Side-chain swaps in a minibinder against AlgB

The starting design was a 93-residue helical minibinder that sat with its second helix against the alginate biosynthesis transcriptional regulatory protein AlgB, from the PVC group.

Target sequence: MNDYSNIRVLVVDDEPGIRDSLSAFLDDYGFDAMGCGSTEEARDLMIENTFDVCVVDLRLPGLSGEDLILLASKRFPSQRYIIHTGSISYNLPQELRAIGMRPEHVFHKPVRVLSMLVKRIKELAENPAAQLPLPKLQQAE

Starting design: SREEIQREIRRELFRLLRKYGPRSRVARHMIREFIYALEFLIRQGADAPSELLEMAREFQEALKKLPYTEQNRLAREAIKEIIEIAKRARRAQ

Predicted starting complex, target first:
């Protein structure tokens, strides 16, 4: 029996089929998963709930998924983020790298085997330091 | 039409979820993964029948390596049905 119920996951995707199927999969796998379809709804849920990991689609109505992550990271510093994108050529912008996101935190749709997404969610929830900015080095003063 | 084929695949996957889901956690998780994959492939405009068939054959090979339990036996039955759904859908294109 998987007992990940202490790990709270928010899925942000405006496509109902993707949002509903992904959140149902994660919930059935043992996470405490919720889904929403907009940056506004995501913000409201984050104010009322504590999430460990947010799985965010880049193309959302209103603010982009990137903008949502940047704003939420300042307000909710304990949350971690995974990008879930349909763009096969997507590269993390400087702003997201600066808050600690790395290429392994980007999943291109469809994730071939959702077990990899599950593994990453668990790793980020159990080791949030995996998504922190690297310490500044004084090599180039 | 492509949309009719996609709707038929979806209906068949949900039928399998109802048939196997209560009886096998392994089958349930696997079928939900196919439902997720279908929705994404539709959004991408991909060849969903061909992509799902490839995925299903990989799952079938992985399932052969699992212990012989009731959970795993039911998953092996389910993946055979998924393969047939994908094959039928590809032929209908």
């Amino acid at each position: 029996m998987n007992d990940y119920s202490n790990i709270r996951v928010l899925v942000v995707d405006d496509e109902p089929g993707i949002r509903d199927s992904l959140s149902a999969f994660l919930d059935d796998y043992g996470f405490d998963a919720m889904g929403c379809g907009s940056t506004e709804e995501a913000r409201d849920l984050m104010i009322e709930n504590t999430f460990d990991v947010c799985v965010v689609d880049l193309r959302l109505p209103g603010l982009s998924g990137e903008d949502l992550i940047l704003l939420a990271s300042k307000r909710f510093p304990s949350q971690r983020y995974i990008i879930h994108t349909g763009s096969i050529s997507y590269n993390l912008p400087q702003e997201l790298r600066a808050i600690g996101m790395r290429p392994e935190h980007v999943f291109h749709k469809p994730v071939r085997v959702l077990s990899m997404l599950v593994k990453r969610i668990k790793e980020l929830a159990e080791n949030p330091a995996a998504q922190l900015p690297l310490p500044k080095l004084q090599q180039a003063e | 039409s492509r949309e009719e084929i996609q709707r038929e695949i979806r209906r068949e996957l949900f039928r399998l979820l109802r048939k196997y889901g209560p009886r096998s956690r392994v089958a349930r998780h696997m079928i939900r993964e196919f439902i997720y994959a279908l929705e994404f492939l539709i959004r991408q405009g991909a060849d969903a029948p061909s992509e799902l068939l490839e995925m299903a054959r990989e799952f079938q090979e992985a399932l052969k390596k699992l212990p012989y339990t009731e959970q795993n036996r039911l998953a092996r039955e389910a993946i055979k049905e998924i393969i047939e759904i994908a094959k039928r859908a590809r032929r209908a294109q």

At the centre of the interface, binder Tyr36 lay among target Leu22, His84, Pro110 and Leu114 and hydrogen-bonded to His84. To one side, binder Arg28, His29 and Arg32 gathered around target Asp28. To the other, binder Phe40 rested on target loops and binder Arg43 formed salt bridges with target Asp13 and Asp57. From helix 3, binder Glu58 paired with target Arg112.

However plausible, the structures and binding effects described here were all computed, not measured. Each step made one swap in the parent, meaning the best design so far.

1. Binder tyrosine 36 went to histidine, and the variant was predicted to bind far more weakly than the parent. It could not be placed reliably on the target, so its contacts were unknown. The smaller, more polar ring presumably filled the largely hydrophobic pocket poorly. Tyrosine stayed.

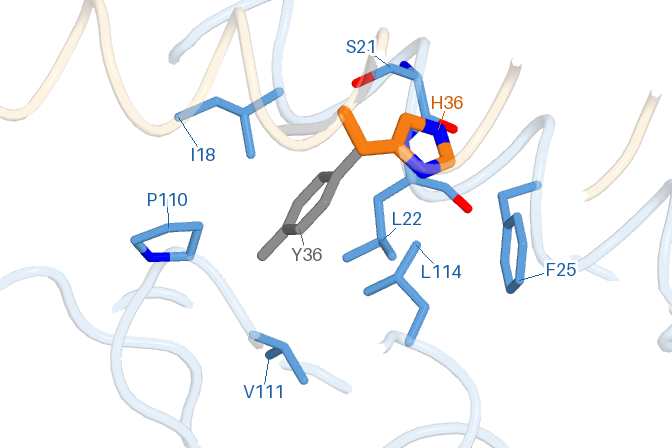
Tyrosine 36 to histidine, overlaid on the parent's pose, with the old side chain gray, the new one orange and target residues including Leu22, Pro110 and Leu114 blue. Throughout, dashed lines are the polar contacts of just the one model drawn; the text follows the consensus of the predictions, so the two can differ.

2. Swapping arginine 32 to tyrosine, in helix 2, left predicted affinity about unchanged. Arginine had lain along target Ala24, Phe25 and Asp28, forming a salt bridge with the last. Tyrosine gave up the bridge and the Ala24 contact but still touched Phe25 and Asp28, suggesting that a large ring could stand in for the charge, although contacts also shifted elsewhere. The swap was not kept.

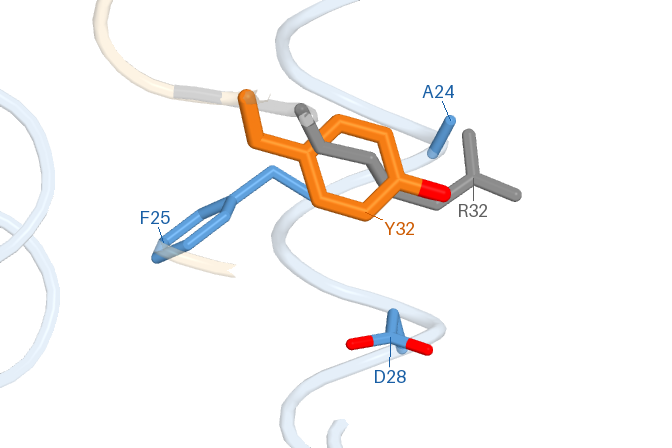
Arginine 32 to tyrosine, beside target Ala24, Phe25 and Asp28.

3. Isoleucine 31 to leucine appeared to have little effect on modelled binding. Although this position lay in the interface helix, neither side chain made lasting contact with the target. Nearby contacts rearranged without a net benefit, and the parent stood.

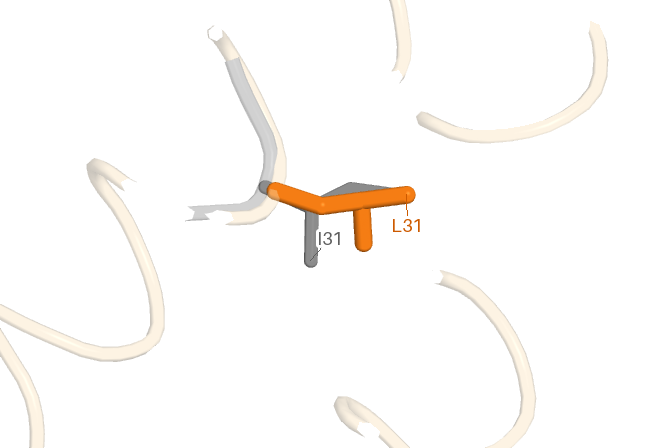
Isoleucine 31 to leucine, with no target residue near enough to show.

4. With phenylalanine 59 swapped to arginine, in helix 3, the predicted interface became far stronger. Phenylalanine had made no lasting target contact, and arginine only grazed target Arg112. Elsewhere, binder Tyr36 gained packing against target Val111 and a hydrogen bond to its backbone, while binder Phe40 left target Gly86. Better seating of the tyrosine might have helped, but the same shifts had come without benefit in step 3, so the contacts did not explain so large a gain. This variant became the parent.

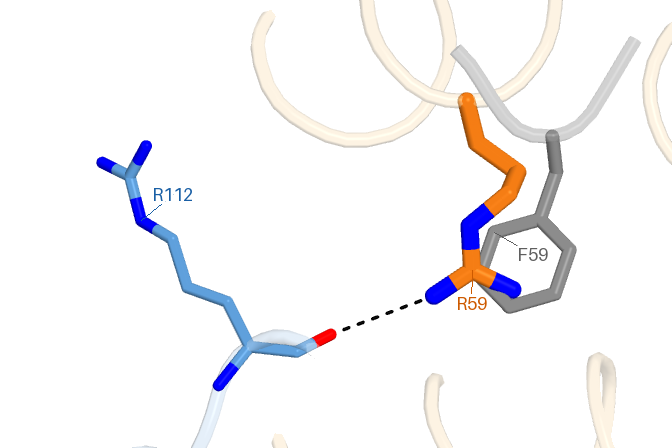
Phenylalanine 59 to arginine, near target Arg112.

5. Arginine 43 to proline probably impaired binding severely, going by the prediction. In the new parent, this arginine lay against target Glu15 and Ile18 and formed its salt bridge with Glu15. The variant had no trustworthy bound arrangement. Proline lacks the backbone amide hydrogen that a helix relies on, so it may have distorted this end of helix 2. The swap was dropped.

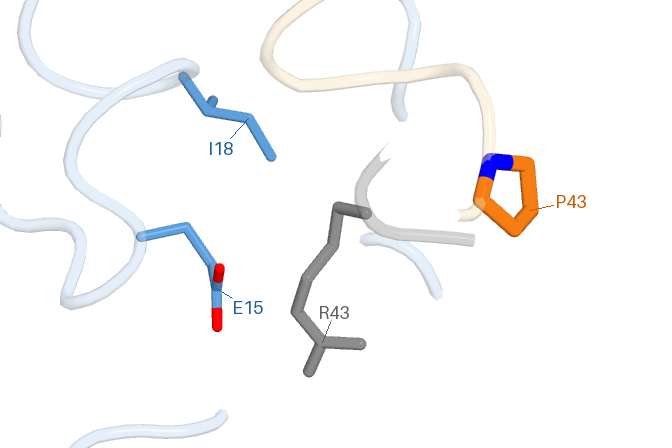
Arginine 43 to proline, overlaid on the parent's pose beside target Glu15 and Ile18.

6. Following the swap of arginine 32 to isoleucine, the binder was expected to hold the target far less tightly. Isoleucine touched only target Phe25, losing Ala24 and all contact with Asp28. Since tyrosine had shed the salt bridge harmlessly, the likelier problem was reach: a short, branched side chain could not cover the surface out to Asp28. Arginine remained.

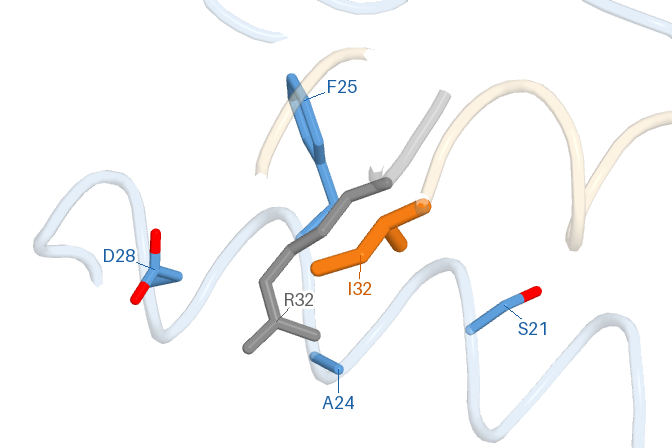
Arginine 32 to isoleucine, with target Ser21, Ala24, Phe25 and Asp28.

7. Against the parent, the tyrosine 36 to phenylalanine variant was computed to bind far more weakly. The ring still met target Leu22, His84 and Leu114, but the hydrogen bonds to His84 and the Val111 backbone disappeared, along with packing against Pro110 and Val111. Salt bridges also shifted elsewhere. Only a hydroxyl had been removed, which suggested that it anchored the ring to the pocket's polar groups. Tyrosine was retained.

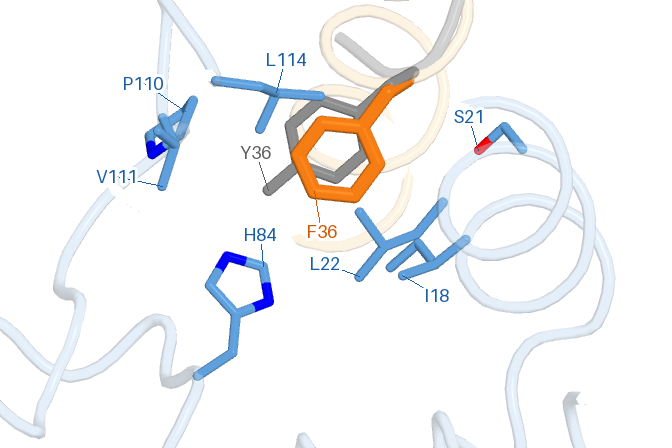
Tyrosine 36 to phenylalanine, among target residues including Leu22, His84, Val111 and Leu114.

8. Swapping arginine 43 to alanine raised predicted affinity. Alanine still touched target Glu15 but gave up the salt bridge to it and the contact with target Ile18. No new contact accounted for the gain. Perhaps a small, helix-favoring residue avoided the cost of ordering and desolvating a long charged chain. The result also suggested that proline's penalty had come from its backbone rather than the missing charge. Ala43 was carried forward.

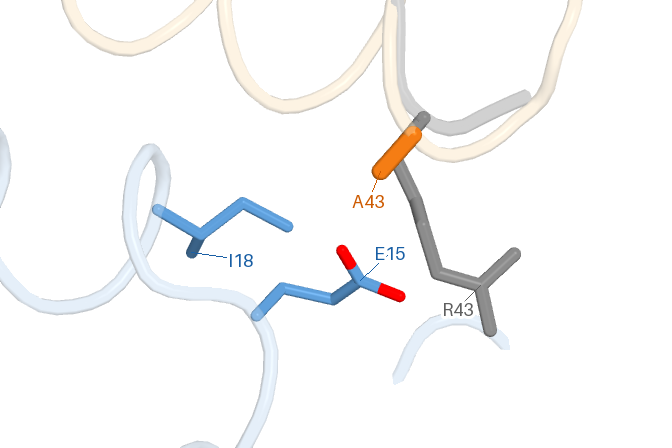
Arginine 43 to alanine, next to target Glu15 and Ile18.

9. Phenylalanine 40 to valine, in helix 2, appeared to improve computed binding. Valine met the same target residues as the ring had: Ile18, Lys109 and Pro110. Binder Gln44 gained a hydrogen bond to the backbone of target Lys109, and binder His29 gained one to target Asp28 while leaving Phe25. The smaller side chain may have let the helix settle more comfortably against the loop. Val40 joined the parent.

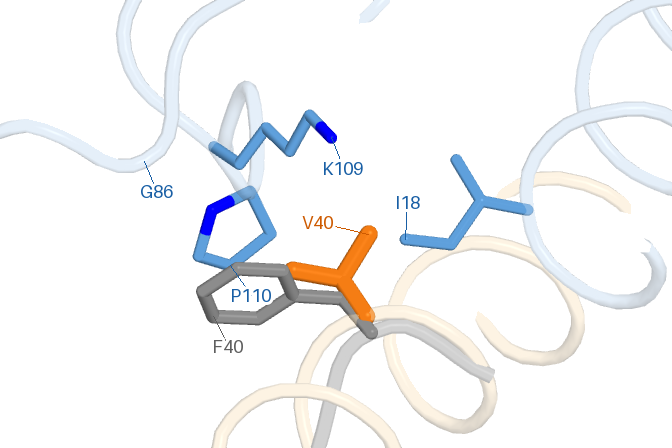
Phenylalanine 40 to valine, with target Ile18, Gly86, Lys109 and Pro110.

10. With glutamate 54 swapped to isoleucine, the modelled interface became neither clearly stronger nor weaker. Either residue at this helix 3 position only brushed target Arg112, probably too lightly for the charge to matter. The parent was unchanged.

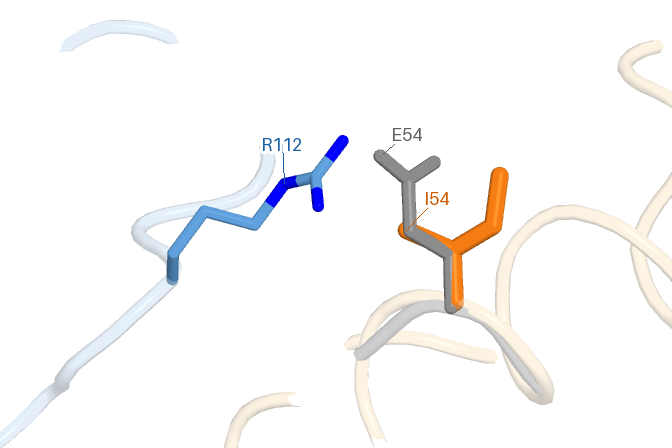
Glutamate 54 to isoleucine, near target Arg112.

11. Glutamine 6 to glutamate probably made no difference to binding, as computed. The position lay in helix 1 and had no persistent target contact before or after. A contact appeared between binder Arg25 and target Met1 without evident benefit, and the swap was set aside.

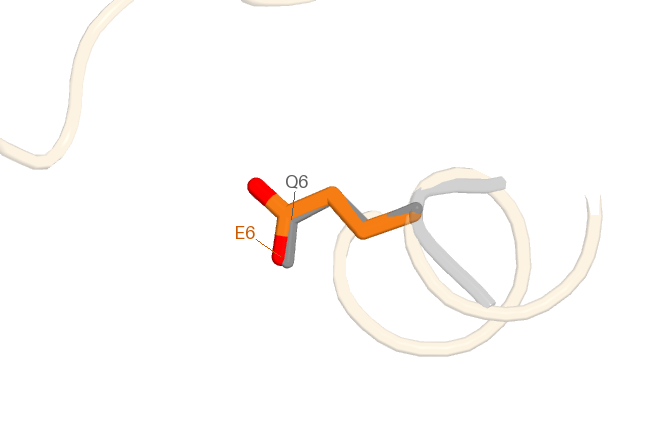
Glutamine 6 to glutamate, with no target residue within drawing range.

12. Following the swap of glutamine 60 to glutamate, the binder was predicted to hold the target about as tightly as the parent did. Neither the amide nor the acid engaged the target from this spot in helix 3, so the added charge apparently had no partner there. Glutamine stayed.

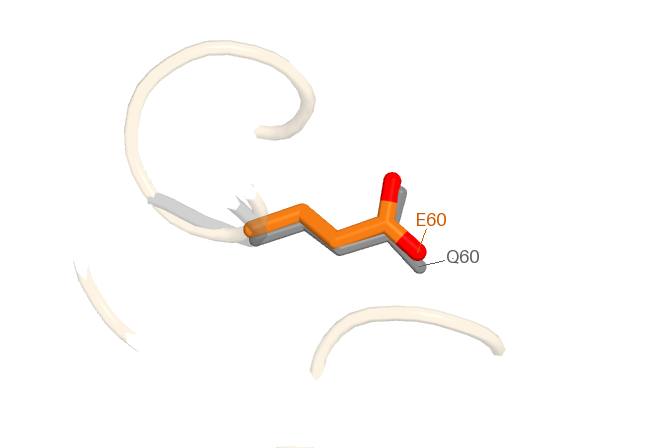
Glutamine 60 to glutamate, with no target residue close enough to appear.

13. The isoleucine 35 to leucine variant and the parent were expected to bind about equally. Each isomer only skimmed target Ser21 from helix 2, so moving the branch point presumably changed little buried surface. The swap was not taken up.

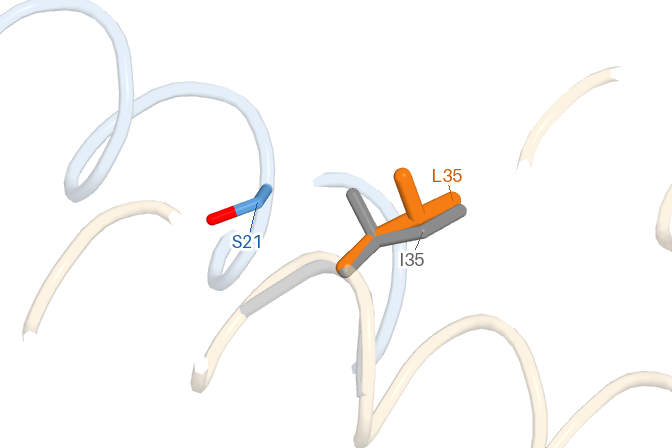
Isoleucine 35 to leucine, beside target Ser21.

14. Swapping glutamate 58 to aspartate kept computed affinity about the same. The shorter acid lost the salt bridge from helix 3 to target Arg112 and found no other steady partner, suggesting that the bridge contributed little. The parent kept glutamate.

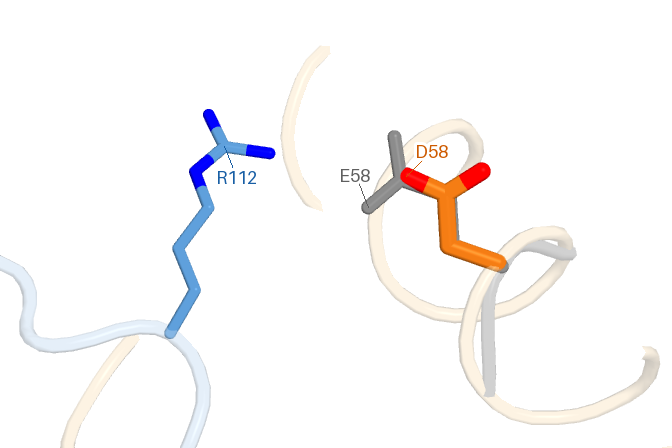
Glutamate 58 to aspartate, near target Arg112.

15. Tyrosine 36 to isoleucine appeared to impair predicted binding. Isoleucine kept target Leu22 and Leu114 and picked up Ser21 and Phe25, but lost His84, Pro110 and Val111, including the tyrosine's hydrogen bonds. Binder His29 also lost its hydrogen bond to target Asp28. Hydrophobic packing alone seemed unable to replace a long ring with a polar tip, and the swap was dropped.

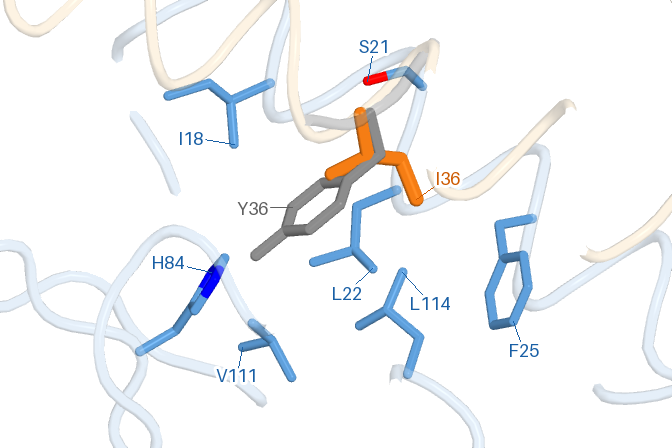
Tyrosine 36 to isoleucine, among target residues including Ser21, Leu22, Phe25, His84 and Leu114.

16. With glutamine 44 swapped to threonine, the predicted interface stayed about as strong. The shorter side chain lost the hydrogen bond from helix 2 to the backbone of target Lys109 and made no lasting contact. That bond therefore seemed dispensable, and unlikely by itself to explain the gain in step 9. Glutamine remained.

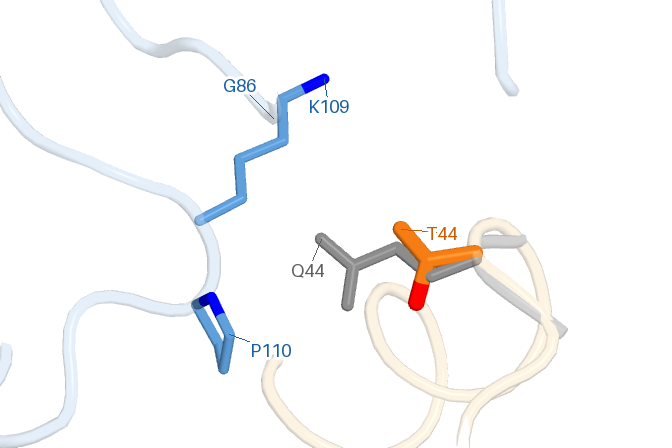
Glutamine 44 to threonine, with target Gly86, Lys109 and Pro110.

The best design overall came from step 9 and combined phenylalanine 59 to arginine, arginine 43 to alanine and phenylalanine 40 to valine. It was predicted to bind far better than the start, with a confidently modelled interface.

Final design: SREEIQREIRRELFRLLRKYGPRSRVARHMIREFIYALEVLIAQGADAPSELLEMARERQEALKKLPYTEQNRLAREAIKEIIEIAKRARRAQ

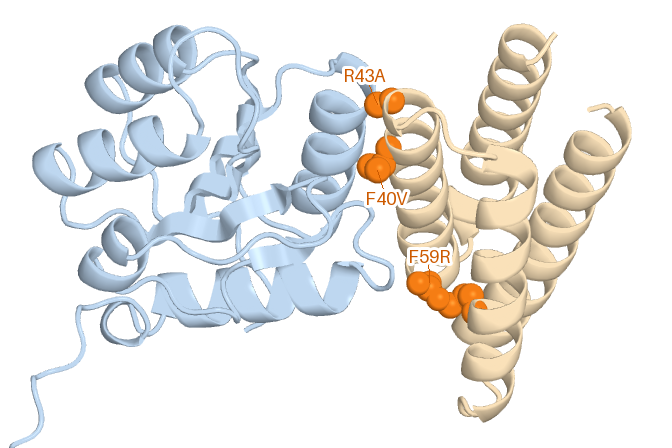
The whole final complex, with the target pale blue, the binder pale orange and the side chains that differ from the start as orange spheres.

Against this target, the predictions favored a helix anchored by binder Tyr36, its ring packed among target Leu22, Pro110 and Leu114 and its hydroxyl bonding to His84 and the Val111 backbone. Binder position 32 needed a side chain large enough to span target Phe25 and Asp28, as arginine and tyrosine did. Farther along, smaller residues were preferred: valine at 40 against target Ile18, Lys109 and Pro110, and alanine at 43 beside target Glu15. On helix 3, arginine was strongly favored over phenylalanine at 59. It hydrogen-bonded to the backbone of target Arg112 in the final model, though the reason for its advantage remained uncertain.

The swaps tried at binder positions 6, 31, 35, 44, 54, 58 and 60 mattered little, even where a salt bridge or hydrogen bond was lost. The predictions argued against replacing Tyr36 with histidine, phenylalanine or isoleucine, shortening position 32 to isoleucine, or putting proline into the interface helix at 43.